# Designing a nanobody against mitochondrial inner membrane protease subunit 2

The target is mitochondrial inner membrane protease subunit 2 from Rhabditida: MLRFAVRLTSGICVAVTAFDMIGHPAVVTGASMTPTLEGSDARWWHRDMVWLTPRRSRLPNVGDIITFVSPREPEKIHIKRVKALEGDIVKPRHRDELMLVPKGCCWMESDNPENAYDSNVYGPVSIGLMKSRATHIIWPPSRWKHL

The starting nanobody, numbered sequentially along its chain, is: EVQLLESGGGLVQAGDSLRLSCAASGRTSSLLAMGWFRQAPGKEREFVAAINLLPGWTYYADSVKGRFTISRDNAKNTVYLQMNSLKPEDTAIYYCAAMEPPDNVDFFSESNYNYWGQGTQVTVSS

The predicted pose of the binder on its target:
Amino acid sequence: MLRFAVRLTSGICVAVTAFDMIGHPAVVTGASMTPTLEGSDARWWHRDMVWLTPRRSRLPNVGDIITFVSPREPEKIHIKRVKALEGDIVKPRHRDELMLVPKGCCWMESDNPENAYDSNVYGPVSIGLMKSRATHIIWPPSRWKHL
Amino acid sequence: EVQLLESGGGLVQAGDSLRLSCAASGRTSSLLAMGWFRQAPGKEREFVAAINLLPGWTYYADSVKGRFTISRDNAKNTVYLQMNSLKPEDTAIYYCAAMEPPDNVDFFSESNYNYWGQGTQVTVSS
Repeated sequence: MLRFAVRLTSGICVAVTAFDMIGHPAVVTGASMTPTLEGSDARWWHRDMVWLTPRRSRLPNVGDIITFVSPREPEKIHIKRVKALEGDIVKPRHRDELMLVPKGCCWMESDNPENAYDSNVYGPVSIGLMKSRATHIIWPPSRWKHL
Repeated sequence: EVQLLESGGGLVQAGDSLRLSCAASGRTSSLLAMGWFRQAPGKEREFVAAINLLPGWTYYADSVKGRFTISRDNAKNTVYLQMNSLKPEDTAIYYCAAMEPPDNVDFFSESNYNYWGQGTQVTVSS
């Protein structure tokens, strides 16, 4: 019994580690990526579910949808689209001045123009805060797509 | 809860300068921005200036651009409004306001500001 329990426990740990390395599903919450991602319905089973790959060694590209630690609230995770990379010139919404995206940062924006709590508010996001890239909508089946 | 305390108002001559202070206390770590609004007698309250606390970006009403400067002291949770080249039309009650992160941020809209001070009178004589 003890040897079997140790083997089962070890197998569960290996499986959990493999999911952490390959990726995992996540339910979209909020309206910031509408209409690309639907997450505002109060009934969580009506929201989009995405596949998140946690590989940080891959450099971000414009158009990627990335989860990252909120610069303002370290316990919160945001999901936004990469709109600009280091060295690019951006014009933040609500400002007349252009700015250069610093080295090691990306400019992250919501797809929903009515929900713009993004780099237009908190500035460029360090690559060090980034956690995962959303690769697919995997649920509901009618909305399945590569992102 | 956040409480805001304005200070530095008073009576000055046209062309003079005045510096307002707004000290924030309470749960200030939740704030996105702080700013100033003003209300002249018989008029609606209008936006003056705001500072986005994390990146330090500043925003100004066109009527005060180039004359007023908003700044902050993070160590004291205090925001300053340096008002230069004051005009009689700047006469108003100046209110400090603070914003928590809303779903859609508009620094110019008073409806986005959650906390308000009691106001300080600024009077500019001809």

All structures and binding effects described here are computed predictions, not experimental measurements.

## 1. What does p.Ser30Lys/p.Asn104Asp do to the starting design?

The pair scores level with the start, which remains the baseline. In CDR1, Ser30 only grazes target Arg72, and lysine finds no lasting partner. In CDR3, Asn104 rests against target Glu114, whereas Asp104 lies against Asn115, perhaps because like charges repel. Binder Trp57 and Phe107 pick up contacts with target Asn120 and Val121, respectively, to no net benefit.

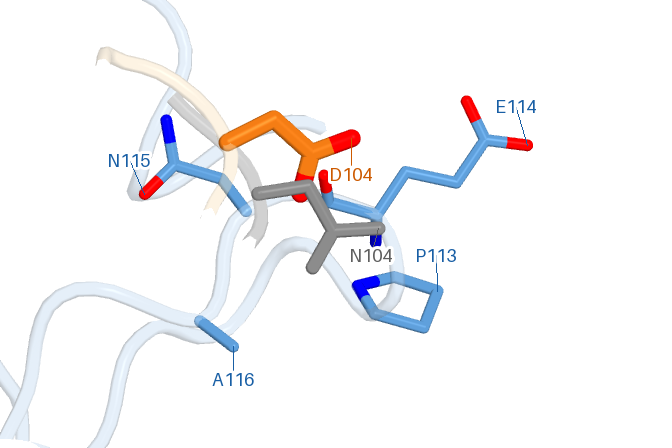
The p.Asn104Asp site beside target Glu114 and Asn115, with the old side chain in gray, the new one in orange and target residues in blue. These views use one predicted model apiece and draw its polar contacts as dashes; the text goes by what most predictions agree on, which may be fewer bonds.

## 2. How does p.Leu54Phe fare in CDR2?

Predicted binding is stronger, and this design becomes the baseline. Leu54 touches target Pro71, Arg72 and Tyr122, and Phe54 keeps the latter two. The gain may come from a better fit, since a flat ring can offer a broad face to both arginine and tyrosine.

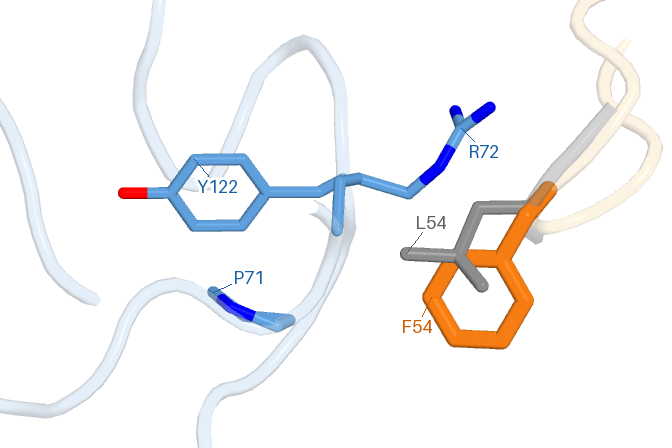
The p.Leu54Phe mutation with target Pro71, Arg72 and Tyr122.

## 3. What follows from p.Asn52Glu?

The design scores far below the baseline and is dropped. Asn52, in CDR2, hydrogen-bonds to the backbone of target Val121. With glutamate, the model cannot place the nanobody reliably. A longer, charged side chain with no hydrogen to donate is probably a poor substitute for the short amide.

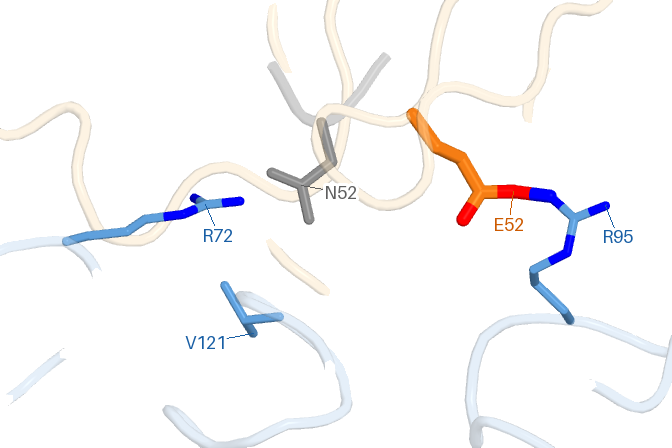
The p.Asn52Glu mutation with target Arg72, Arg95 and Val121.

## 4. What is the effect of p.Leu31Gln/p.Trp57Asp?

Predicted binding is much weaker, so neither mutation is kept. Leu31 in CDR1 bonds to target Arg72 through its backbone, while Trp57 in CDR2 spreads across target Pro92, Arg95, Met99, Trp107, Asn120 and Gly123. The variant has no trustworthy docked position. Trading that large ring for a small acid is the likelier cause, though the round does not separate the two mutations.

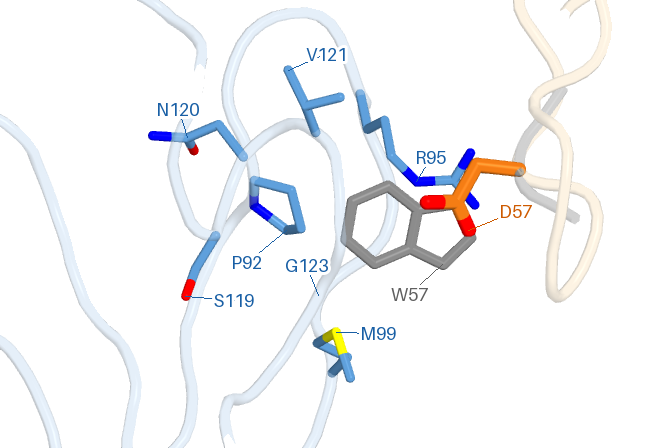
The p.Trp57Asp site, with the variant overlaid on the baseline's pose, near target Pro92, Arg95 and Met99.

## 5. Where does p.Pro55Ile leave the design?

It scores above the baseline and takes its place. Both proline and isoleucine at this CDR2 position lean on target Tyr122. Elsewhere, binder Ser30 gains a backbone hydrogen bond to target Arg72, and binder Pro101 now touches that arginine too. Releasing proline's backbone constraint while keeping a nonpolar side chain may let the nanobody settle more closely.

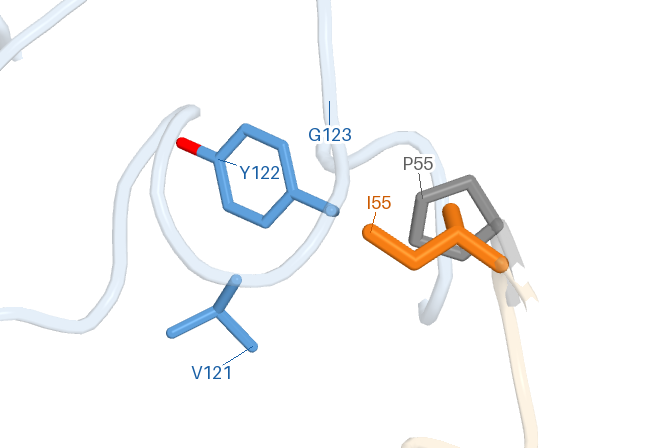
The p.Pro55Ile mutation with target Val121, Tyr122 and Gly123.

## 6. What comes of p.Pro101Gln in CDR3?

Predicted binding is essentially unchanged, and the baseline stands. Pro101 lies against target Arg72. Glutamine hydrogen-bonds to target Arg72, Glu73 and Tyr117 and also packs against the tyrosine, but binder Phe54 loses the contact it has in the baseline with target Pro71. The new bonds may do little more than replace bonds to water.

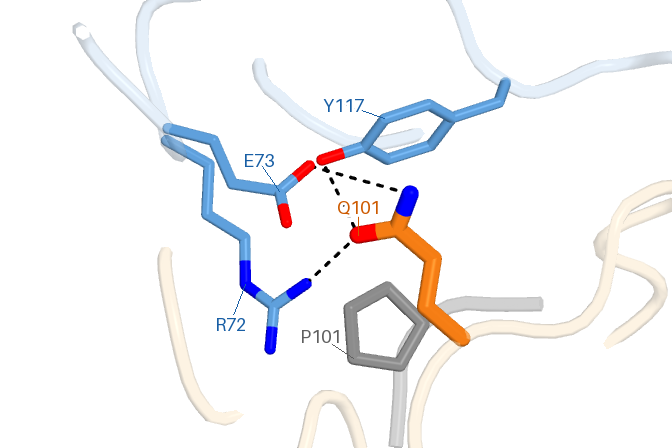
The p.Pro101Gln mutation with target Arg72, Glu73 and Tyr117.

## 7. How does p.Phe54Tyr/p.Ile55Leu compare?

This pair scores below the baseline and is set aside. Tyr54 retains target Arg72 and Tyr122 but loses Pro71, and Leu55 still meets Tyr122. The backbone hydrogen bonds from binder Ser30 to target Arg72 and from binder Thr58 to target Arg95 disappear, as does Pro101's contact with Arg72. The added hydroxyl, the shifted branch point or both may nudge the nanobody out of position.

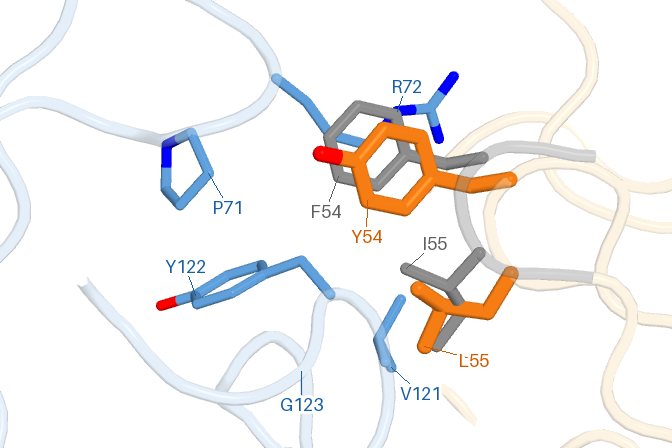
The p.Phe54Tyr/p.Ile55Leu mutations with target Pro71, Arg72 and Tyr122.

## 8. What happens with p.Phe108Leu/p.Asn112Ser?

The two CDR3 mutations give stronger predicted binding, and both enter the baseline. Leu108 sits against target His94 just as phenylalanine does, and neither asparagine nor serine at 112 holds a stable contact with the target. The contacts do not explain the gain, and neither mutation can be credited alone.

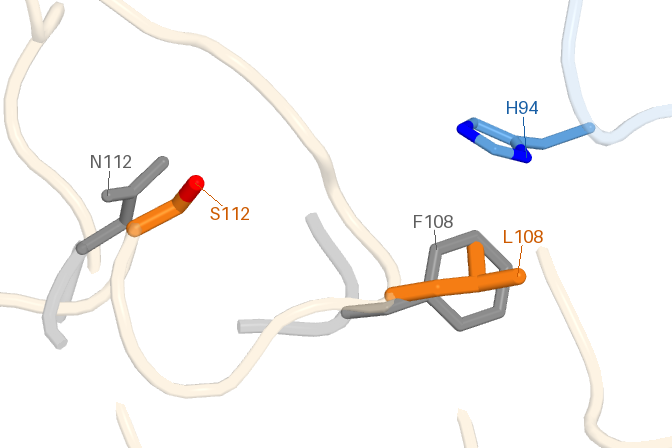
The p.Phe108Leu/p.Asn112Ser mutations with target His94.

## 9. Does p.Met99Leu make a difference?

The variant scores about the same as the baseline, so methionine stays. Binder position 99, in CDR3, has no persistent contact with the target in either form. Exchanging similarly sized nonpolar residues there seems to leave the interface alone.

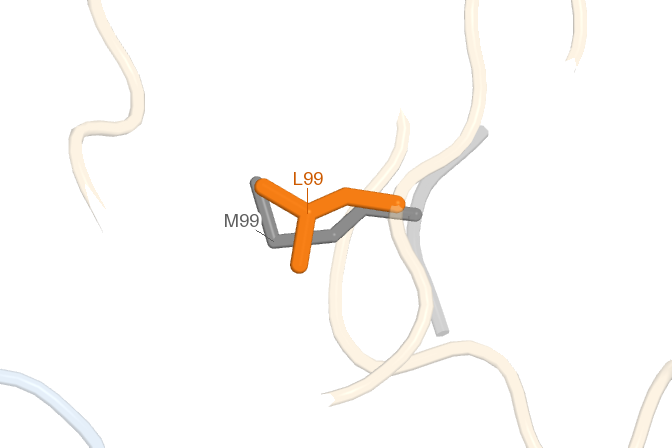
The p.Met99Leu mutation, with no target residue near enough to draw.

## 10. How does the design respond to p.Phe107Tyr?

Predicted binding is far weaker, and the mutation is discarded. Phe107 in CDR3 presses against target Val121, which tyrosine only brushes. Binder Ser30 and Pro101 lose hold of target Arg72, and the backbone bond from binder Asp103 to target Asn115 goes too. The hydroxyl probably lacks room or a polar partner beside the valine, unsettling the wider interface.

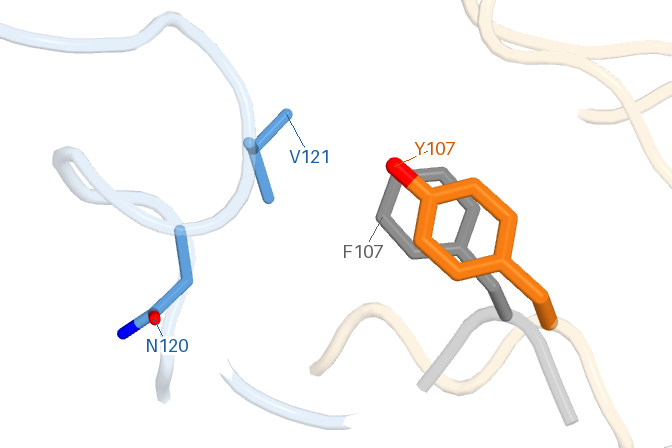
The p.Phe107Tyr mutation with target Asn120 and Val121.

## 11. What does p.Tyr59Thr change?

It scores well below the baseline, which keeps its tyrosine. Tyr59 in CDR2 lies against target His94 and Arg95. Threonine replaces that packing with a hydrogen bond to the His94 backbone, while binder Leu32 loses contact with target Arg72 and Thr58 loses its backbone bond to target Arg95. The new bond apparently cannot make up for the ring's surface.

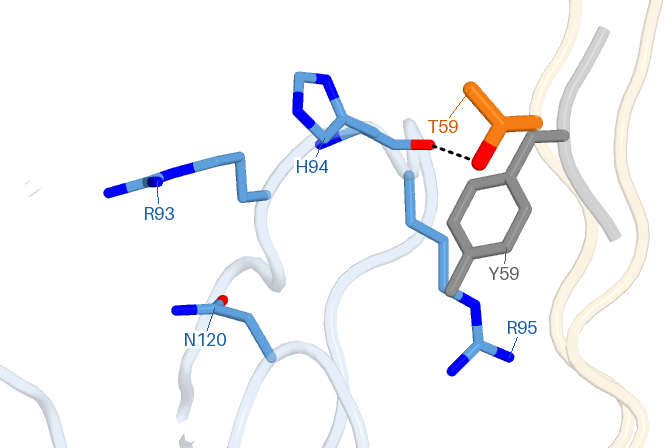
The p.Tyr59Thr mutation with target Arg93, His94, Arg95 and Asn120.

## 12. What is the result of p.Ser30Gly?

Predicted binding holds steady, and the baseline is retained. Glycine makes the same hydrogen bond to target Arg72 as serine. That bond uses the CDR1 backbone, which likely explains why the side chain is dispensable.

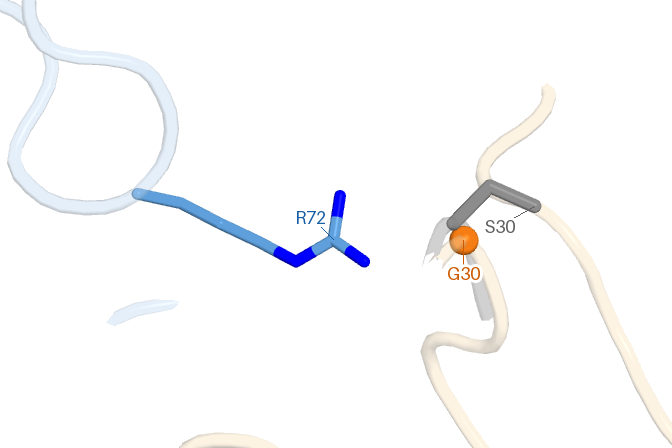
The p.Ser30Gly mutation with target Arg72.

## 13. How does p.Asn52Thr/p.Phe54Leu turn out?

The combination scores far below the baseline and is not adopted. Thr52 loses the bond to target Val121's backbone, and Leu54 merely skims target Pro71, Arg72 and Tyr122. Binder Leu32 shifts from target Arg72 to Tyr117, Ser30's backbone bond breaks, and framework Lys65 loses its salt bridge with target Asp96. Leucine at 54 carries a smaller penalty in round 2, which suggests that losing Asn52 contributes, although threonine is not tested alone.

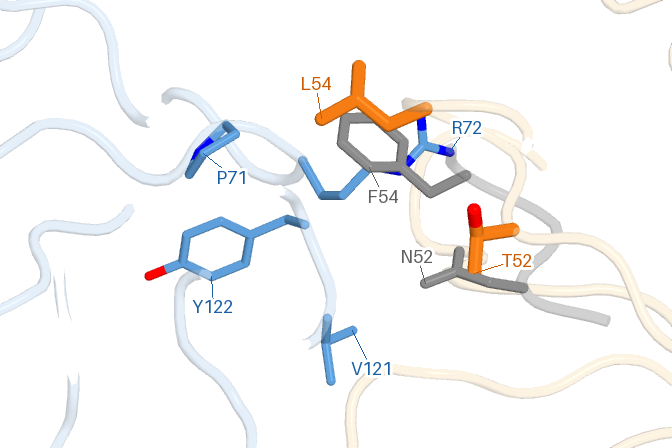
The p.Asn52Thr/p.Phe54Leu mutations with target Pro71, Arg72, Val121 and Tyr122.

## 14. What about p.Ser29Lys in CDR1?

It scores on a par with the baseline and is not carried forward. Serine and lysine alike make only glancing contact with target Arg72, so the added charge probably points toward solvent.

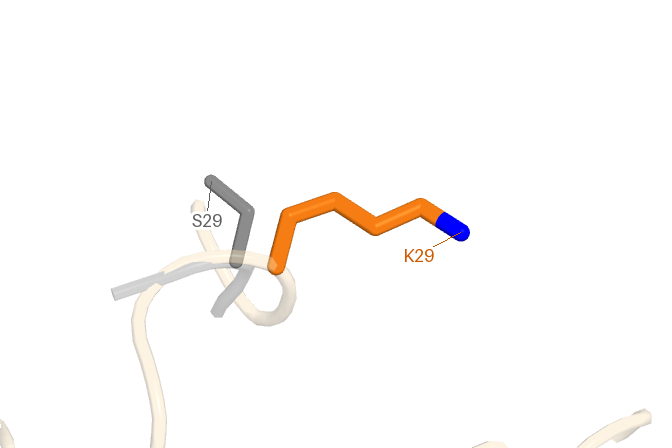
The p.Ser29Lys mutation, with no target residue within drawing range.

## 15. What does p.Ser29Glu/p.Ile55Phe bring?

Predicted binding is much weaker, and the baseline is unchanged. Ser29 hardly reaches target Arg72, while Ile55 rests on target Tyr122. With both replaced, the model finds no dependable binding position. Since position 29 accepts lysine, crowding by Phe55 is a plausible cause, but a role for the glutamate cannot be excluded.

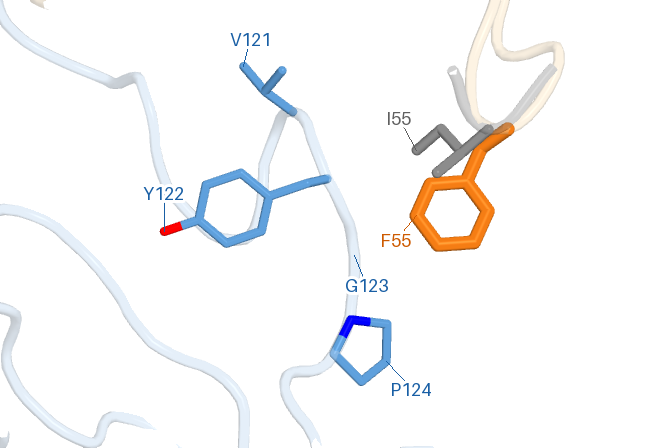
The p.Ile55Phe site with target Val121, Tyr122, Gly123 and Pro124.

## What does this target want from a binder?

The best design carries p.Leu54Phe/p.Pro55Ile/p.Phe108Leu/p.Asn112Ser. It scores far above the start, and its predicted interface is of moderate confidence.

Its sequence is: EVQLLESGGGLVQAGDSLRLSCAASGRTSSLLAMGWFRQAPGKEREFVAAINLFIGWTYYADSVKGRFTISRDNAKNTVYLQMNSLKPEDTAIYYCAAMEPPDNVDFLSESSYNYWGQGTQVTVSS

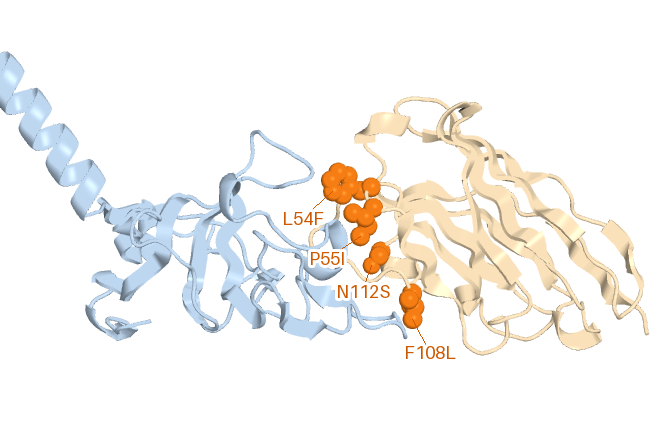
The whole final complex, with the target in pale blue, the binder in pale orange and side chains that differ from the start as orange spheres.

The predictions favor nonpolar cover for the target's Val121–Tyr122 helical stretch: binder Phe54 and Ile55 on Tyr122, and Phe107 on Val121, with Asn52 bonding to the valine's backbone. They also favor large aromatics, Trp57 and Tyr59, against the target loop from Pro92 to Arg95, with Leu108 beside His94 and Lys65 paired with Asp96. CDR1 holds target Arg72 mainly through its backbone, and the side chains at binder positions 29 and 30 seem to matter little.

The predictions argue against a hydroxyl on the ring at 107, a small residue at 59 and glutamate at 52. Threonine at 52, tyrosine at 54, leucine or phenylalanine at 55 and aspartate at 57 are also suspect, though each is tested only in a pair. Extra side-chain hydrogen bonds bring no predicted gain here, and preserving close packing appears to count for more.